A nanobody against a Chloroflexota rRNA methylase

A glutamate on a helix of this rRNA methylase from Chloroflexota was the most distinctive residue of the site, meeting the starting nanobody through both its side chain and its backbone. The structures and binding outcomes I describe all came from computation, and none from experiment.

The target sequence was: MITSTANPRIKEIRKLRERKERQATGLFYIEGLRIVGEAVQQGARIETLISAPELLISDFGQKLVQNHLEKGGQVLEVSEQVFQSFSLKEGPQGIAAILTQKWTRLADVTAQPGDCWVVLDSVADPGNLGTILRTSDSTGCRGVILLDQSTDPYDPSCIRASMGALFSQKLVKASFDEFLQWKKSSGIGVVGTSDKAEQDYHTYEYPRNLAILMGSERQGLQPRHLELCDAVVRIPMVGISDSLNLAVATAVVLYEVFNQKQEVA

The starting nanobody was: QVQLVESGGGLVQAGGSLRLSCAASGITFSNYKMGWYRQAPGKERELVAGIFWNTGLSYYADSVKGRFTISRDNAKNTVYLQMNSLKPEDTAVYYCAARRLGRGPVYYWGQGTQVTVSS

The predicted pose of the binder on its target:
């Protein structure tokens, strides 16, 4: 049992709060019964399971630790004080894990019938990204393609907002040029959103194989994005607001796509 | 057989205006996105402006936004580029392009028309 907050391994865990450390190691941190349980169920690679026995009173959580030990996995046992020193939660449950990041290369993505992807460029807010991951999962999308510069999906705020959807969704990181080539080879239909479009999002007939392209929170779609689009739709608005939050706009479009697929099925 | 024929290029003083035309034959535009692209000597071809034929949604490179306007005329099968407040940096060969939307996009290119802006 580790009882010192100065222990080198504990310092390493705290460093995973920083994007630089996550990039250098390819690791990330999750905390709590639900998200650790989801990681296990989805077959995520757990490098180290962390337990504070003084805090971990859940039978479910204790079984997660026991099962991991039985598979020969690494368990780091820590005191309550040490756990609190790296915890990101008020009232921690005494279970956390260090995992390997999972990235799907765009070149390995083969188009499948009924594909739906969310494509994002320059997403700045990890909370928006996490909410989009959650909605992408809820509507049956394959995953999210992040173009160029975006916030880190393994940021603690994104992990929290995703509510476990991080593990069910394919995460793809691609350059703009890689995506353009993949669109050509896959034949996927690309639909963007813009308040300048004439086509109503609700009446557009979405193609069976689809990528929904969303612009950034500040700039929306740029000319280079419009070059990728086969169509552009608008979400009509009647109030004094001139835009929706990015995650909300994405959800509105994804649920229209979902509804159209349910009508066919 | 698709043909795109540009016209309207020429020599113009800085601050002046030109209107380019691109007459198209052999295509039905309903599934097309039309565009103007330009290539200056020693540079890569770049987007100037695009327009979705069906909806009229248009977009512009930052370097020309507010100065250039793309438009279309269904009856004449023609795309226009109105170029105002021209600068020497706008000097290039201008190309009209048509791209079929959807699976397996196909691009058609015109032969180009020279625009030269003198200082």
């Amino acid at each position: 049992m580790i009882t010192s907050t100065a222990n080198p391994r504990i310092k390493e865990i705290r460093k995973l709060r920083e994007r630089k450390e996550r990039q250098a190691t390819g690791l990330f941190y999750i905390e709590g019964l639900r998200i650790v349980g989801e990681a296990v169920q989805q077959g995520a690679r757990i490098e180290t399971l962390i337990s504070a026995p003084e805090l971990l009173i859940s039978d479910f959580g204790q079984k997660l630790v026991q099962n991991h030990l039985e598979k020969g996995g690494q368990v780091l046992e820590v005191s309550e004080q040490v756990f609190q020193s790296f915890s990101l939660k008020e009232g921690p449950q005494g279970i956390a894990a260090i995992l390997t990041q999972k990235w799907t290369r765009l070149a390995d993505v083969t188009a499948q019938p009924g594909d739906c992807w969310v494509v994002l460029d320059s997403v700045a807010d990890p909370g928006n990204l996490g909410t989009i991951l959650r909605t992408s999962d809820s509507t049956g999308c394959r995953g999210v393609i992040l173009l160029d510069q975006s916030t880190d999906p393994y940021d603690p705020s994104c992990i929290r907002a995703s509510m476990g959807a991080l593990f069910s969704q394919k995460l793809v990181k691609a350059s703009f040029d890689e995506f353009l080539q993949w669109k050509k080879s896959s034949g996927i239909g690309v639909v963007g959103t813009s308040d300048k479009a004439e086509q109503d999002y609700h009446t557009y007939e979405y193609p069976r194989n689809l990528a929904i392209l969303m612009g950034s929170e500040r700039q929306g779609l740029q000319p280079r994005h419009l070059e990728l689009c086969d169509a552009v739709v608008r979400i009509p608005m009647v109030g004094i607001s001139d835009s929706l939050n990015l995650a909300v706009a994405t959800a509105v479009v994804l649920y229209e796509v979902f509804n159209q697929k349910q009508e066919v099925a | 057989q698709v043909q795109l024929v540009e016209s309207g290029g020429g020599l113009v003083q800085a601050g002046g205006s030109l209107r380019l035309s691109c007459a198209a034959s052999g295509i039905t535009f309903s599934n097309y996105k039309m565009g103007w692209y330009r290539q200056a000597p020693g540079k890569e071809r770049e987007l100037v402006a695009g327009i979705f034929w069906n909806t009229g949604l248009s977009y512009y490179a930052d370097s020309v936004k507010g100065r250039f306007t793309i438009s279309r005329d269904n009856a004449k099968n023609t795309v226009y580029l109105q170029m105002n407040s021209l600068k020497p940096e706008d000097t290039a060969v201008y190309y009209c392009a048509a791209r079929r939307l959807g699976r397996g996009p196909v691009y058609y290119w015109g032969q180009g028309t020279q625009v030269t802006v003198s200082s």

Numbering ran sequentially along each chain, with no antibody scheme. That glutamate, the target's Glu227, met the binder's framework residues Tyr37 and Leu47, Lys33 of CDR1, Tyr59 of CDR2 and Arg99 of CDR3. Nearby, CDR2 lay against the target's Val232, and CDR3 against its Asp230. At each step a script mutated the best binder so far, the incumbent, and the two were compared.

We began with p.Leu101Ile, and there was reason to expect much weaker binding from it. Leu101 in CDR3 had rested against the target's Asp230, and isoleucine did too, so the contacts did not explain the loss. Isoleucine branches closer to the backbone, which may have suited the loop poorly. Leucine stayed.

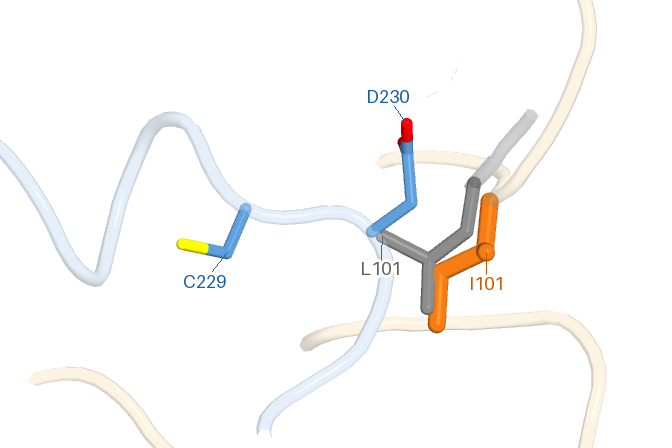
The site of p.Leu101Ile beside target Cys229 and Asp230, with the old side chain gray, the new one orange and target residues blue, as in all the close-ups. In every panel, a dashed line is a polar contact in that particular model; the discussion ignores those that don't recur across predictions.

With p.Phe52Trp in place, the binder was predicted to hold the target far less well. Phe52 in CDR2 had packed against the target's Cys229 and Val232, whereas the tryptophan variant could not be placed reliably. Perhaps the larger ring did not fit there. The starting design remained the incumbent.

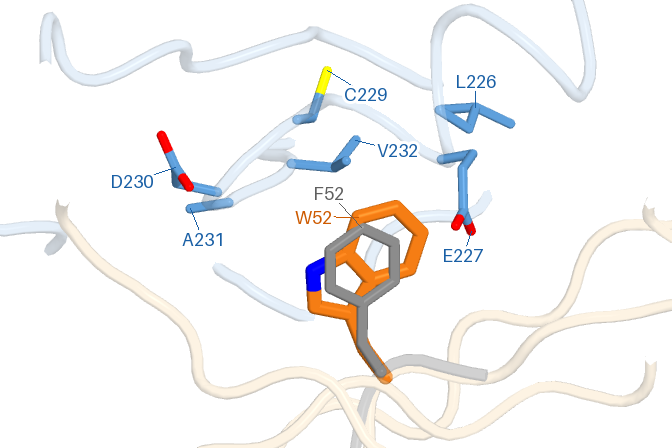
The p.Phe52Trp mutation near target Leu226, Cys229 and Val232.

Next came p.Tyr59Phe/p.Gly102Arg, and predicted binding was greatly diminished. The binder's Tyr59 had lain against the target's Pro223, Leu226 and Glu227, hydrogen bonding to the last, while the backbone of Gly102 had bonded to Asp230. The variant had no dependable binding position and was dropped. Losing the tyrosine hydroxyl or crowding the loop with arginine could each have been responsible.

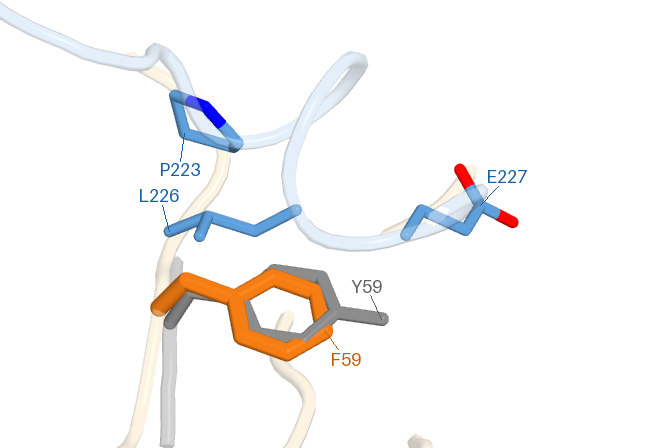
The p.Tyr59Phe mutation with target Pro223, Leu226 and Glu227.

There was reason to expect that p.Leu57Ile/p.Arg99Glu also weakened binding greatly. Leu57 in CDR2 had touched the target's Lys196 and Val232. The binder's Arg99 had formed a salt bridge with Asp230 and a hydrogen bond to the Glu227 backbone, despite sitting near the like-charged Lys183. No trustworthy complex emerged, and the pair was discarded. Glutamate may have been repelled by Asp230, though the isoleucine could also have contributed.

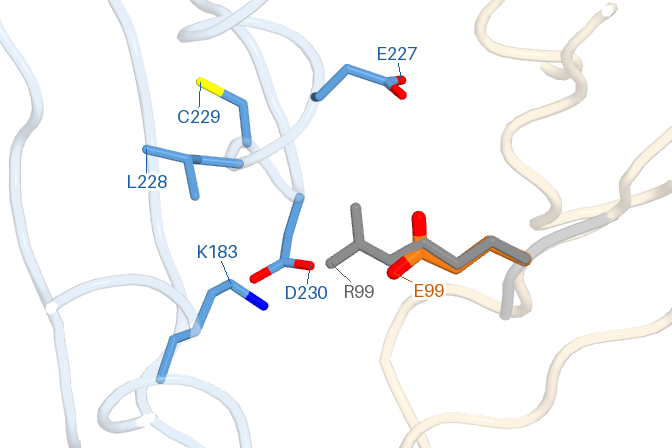
The p.Arg99Glu mutation, laid onto the earlier design's pose, near target Lys183, Glu227 and Asp230.

Carrying p.Phe52Val, the binder was expected to bind far worse. Again the modelling settled on no convincing arrangement, and valine was probably too short to cover the target's Cys229 and Val232. With both a larger and a smaller residue faring badly, phenylalanine looked well matched to the space, and it stayed.

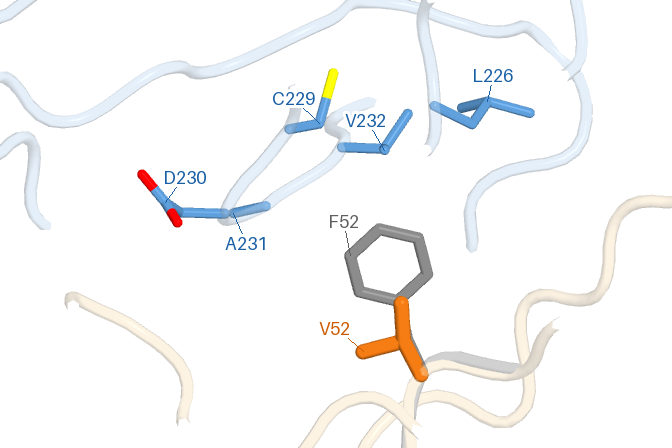
The p.Phe52Val mutation, laid onto the earlier design's pose, near target Cys229, Ala231 and Val232.

We then came to p.Thr55Asn/p.Leu57Phe, which enhanced predicted binding. In CDR2, Thr55 had only grazed the target's Glu198, while asparagine packed against it. Phe57 kept the leucine's contacts with Lys196 and Val232 and added Ser194, Ala197 and Leu226, suggesting that a broad ring covered this patch more fully. The binder's Phe52 also reached Ala231, and its Pro105 reached Lys184. This step alone could not divide the credit, and both mutations entered the new incumbent.

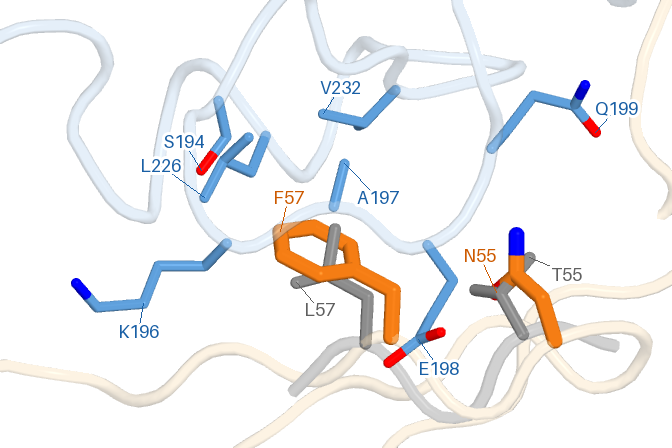
The p.Thr55Asn/p.Leu57Phe pair with target Ser194, Lys196, Ala197, Glu198, Leu226 and Val232.

For p.Gly104Ser, there was reason to expect neither stronger nor weaker binding. Gly104 in CDR3 had just brushed the target's Gly187, and serine made no lasting contact. Elsewhere, the binder's Arg99 gained a hydrogen bond to the Cys229 backbone, while Tyr37, Tyr59 and Pro105 each lost some packing. These shifts brought no net benefit, and glycine was retained.

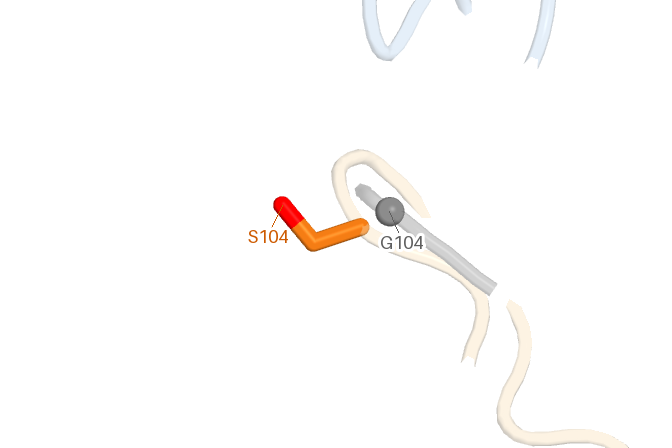
The p.Gly104Ser mutation, with no target residue close enough to draw.

With p.Val106Glu in place, the binder was predicted to bind better. Neither valine nor glutamate at this CDR3 position touched the target consistently, so direct contacts offered no explanation. An effect on loop shape or on the charge of an arginine-rich CDR3 was conceivable, but only a guess. Glu106 joined the incumbent.

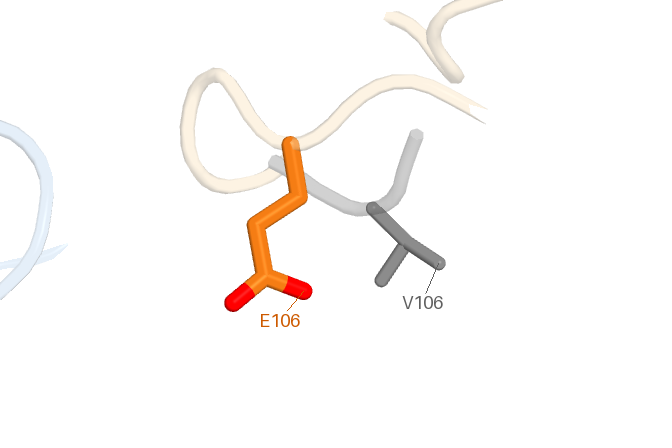
The p.Val106Glu mutation, with no target residue near enough to be shown.

The following step examined the reversion p.Phe57Leu, and computed binding fell sharply. Leucine still touched the target's Lys196 and Val232 but gave up Ser194, Ala197 and Leu226. The binder's Leu47 also lost contact with Pro223, and a new salt bridge from Lys33 to Glu227 did not compensate. Because Asn55 remained, this step isolated position 57 and supported the value of the ring, which was kept.

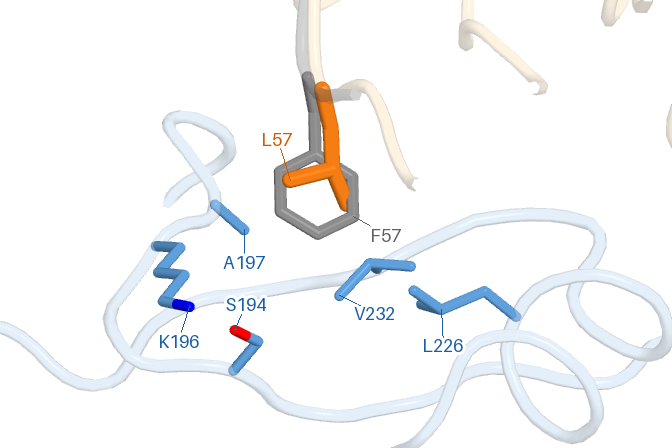
The p.Phe57Leu mutation with target Ser194, Lys196, Ala197, Leu226 and Val232.

There was reason to expect that p.Leu101Thr/p.Arg103Lys made binding weaker. In CDR3, threonine packed against the target's Asp230 as leucine had, while lysine lost the faint contacts of Arg103 with Lys183 and Asp230. Threonine shares isoleucine's early branching, so the two results at position 101 might have had a common cause, but the lysine could not be excluded. Neither mutation was carried forward.

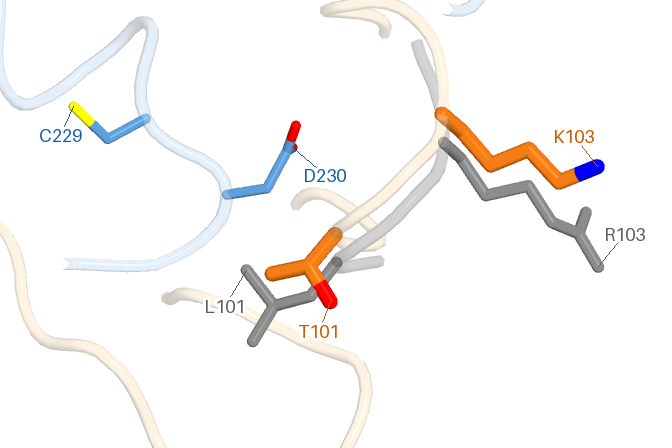
The p.Leu101Thr/p.Arg103Lys pair with target Cys229 and Asp230.

Given p.Lys33Trp/p.Pro105Glu, the binder was expected to bind far worse. Its Lys33 had hydrogen bonded to the backbone of the target's Leu226, Glu227 and Cys229, whereas tryptophan merely leaned on Leu226. In CDR3, Pro105 had touched Leu180 and Lys184. Glutamate kept Lys184 and formed a salt bridge with Lys183, but left Leu180 and approached the like-charged Asp230.

Although Arg99 gained a bond to the Leu226 backbone, the binder's Tyr37 and Tyr59 lost their hydrogen bonds to Glu227, and Leu47 lost its packing there. A bulky ring replacing the lysine's amino group may have disrupted this network, though neither mutation was tested alone. The incumbent stood.

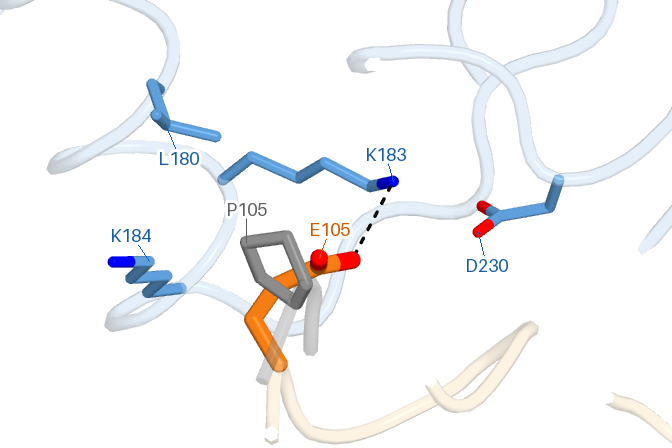
The p.Pro105Glu mutation among target Leu180, Lys183, Lys184 and Asp230.

We turned to p.Arg99Leu, which left predicted binding about the same. Leucine scarcely reached the target's Glu227, giving up the arginine's salt bridge to Asp230 and its bond to the Cys229 backbone. The binder's Leu47 packing and Tyr59 hydrogen bond at Glu227 also disappeared. Relief of repulsion from Lys183 may have offset these losses. Arginine stayed, but its salt bridge appeared dispensable.

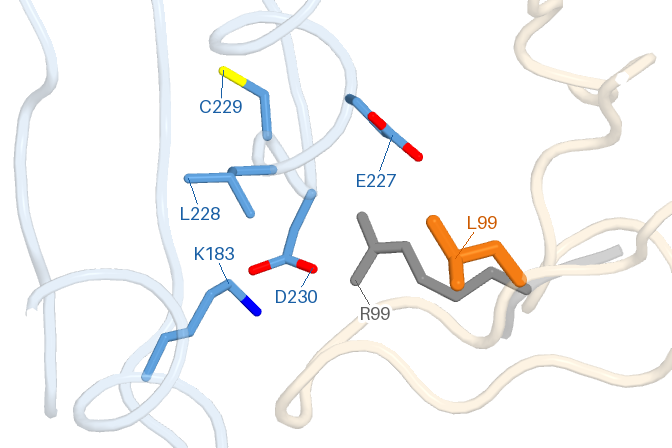
The p.Arg99Leu mutation near target Lys183, Glu227, Cys229 and Asp230.

There was reason to expect little change in binding from p.Gly102Asn. Asparagine preserved the glycine's backbone hydrogen bond to the target's Asp230 and added packing against that residue. Since this bond needed no side chain, a modest one could apparently be accommodated without helping. The mutation was not adopted.

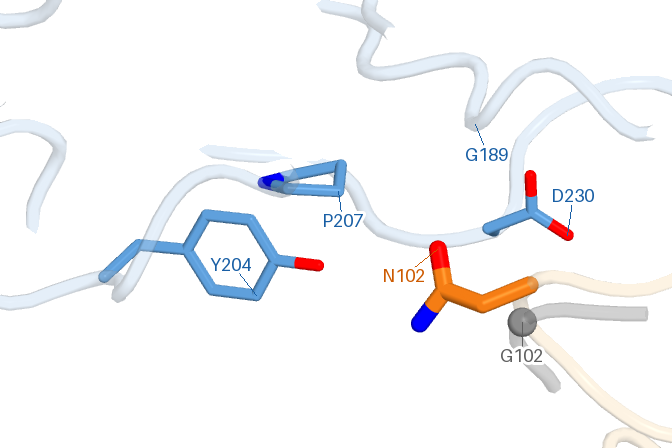
The p.Gly102Asn mutation with target Gly189, Tyr204, Pro207 and Asp230.

With p.Pro105Ser in place, the binder was predicted to bind about as well as before. Serine lost the proline's packing against the target's Leu180 and Lys184 and only skimmed Lys183. This suggested that neither proline's rigidity nor its contacts contributed much. The incumbent was unchanged.

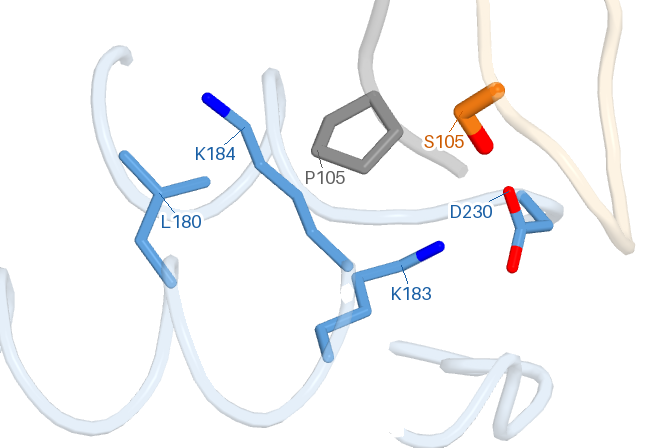
The p.Pro105Ser mutation near target Leu180, Lys183 and Lys184.

We also examined p.Pro105Leu, and predicted binding was enhanced. Leucine kept the proline's contacts with the target's Leu180 and Lys184 and extended to Lys183 and Leu228. A longer nonpolar side chain probably suited this helical surface of leucines and lysine hydrocarbon stems. Meanwhile, the binder's Lys33 gained a salt bridge with Glu227 and lost its bond to the Cys229 backbone. Leu105 was carried forward.

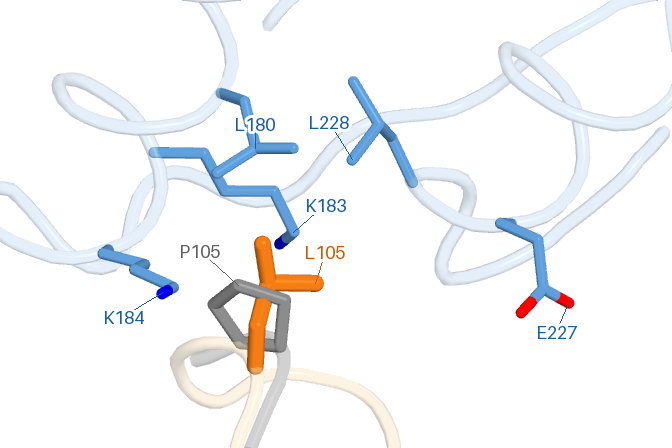
The p.Pro105Leu mutation with target Leu180, Lys183, Lys184, Glu227 and Leu228.

The best design overall thus carried p.Thr55Asn/p.Leu57Phe/p.Pro105Leu/p.Val106Glu. It was predicted to bind far better than the starting nanobody, with a confidently modelled interface.

Its sequence was: QVQLVESGGGLVQAGGSLRLSCAASGITFSNYKMGWYRQAPGKERELVAGIFWNNGFSYYADSVKGRFTISRDNAKNTVYLQMNSLKPEDTAVYYCAARRLGRGLEYYWGQGTQVTVSS

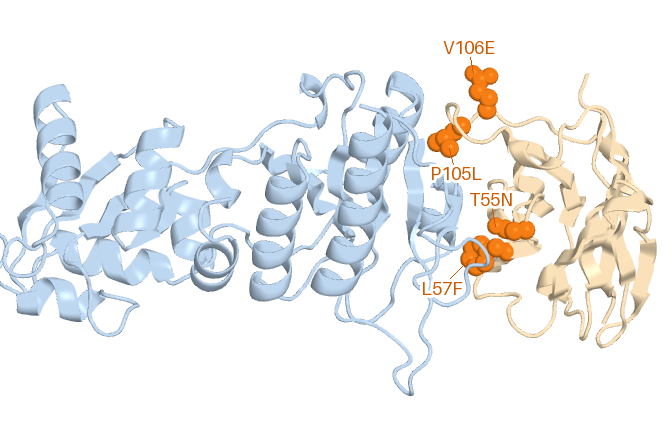
The whole final complex, with the target pale blue, the binder pale orange and the side chains that differ from the start shown as orange spheres.

So what did this target want? The predictions favored a polar network around its Glu227, supplied by the binder's Lys33, Tyr37 and Tyr59 with Leu47 packed alongside, although these positions were changed only in pairs or not at all. They favored well-fitted nonpolar side chains around that network: phenylalanine at binder position 52 against Cys229 and Val232, phenylalanine at 57 against Lys196, Ala197 and Val232, and leucine at 105 against Leu180, Leu228 and the neighboring lysines. At the target's Asp230, they favored leucine at 101, with a backbone hydrogen bond from 102 persisting alongside. Glu106 helped for unclear reasons, and the separate contribution of Asn55 remained unknown.

The predictions argued against tryptophan or valine at 52, a return to leucine at 57, and isoleucine at 101. Less certainly, because they came with other mutations, they discouraged a bulky ring at 33, loss of the hydroxyl at 59, and acidic residues at 99 or 105, near the target's Asp230.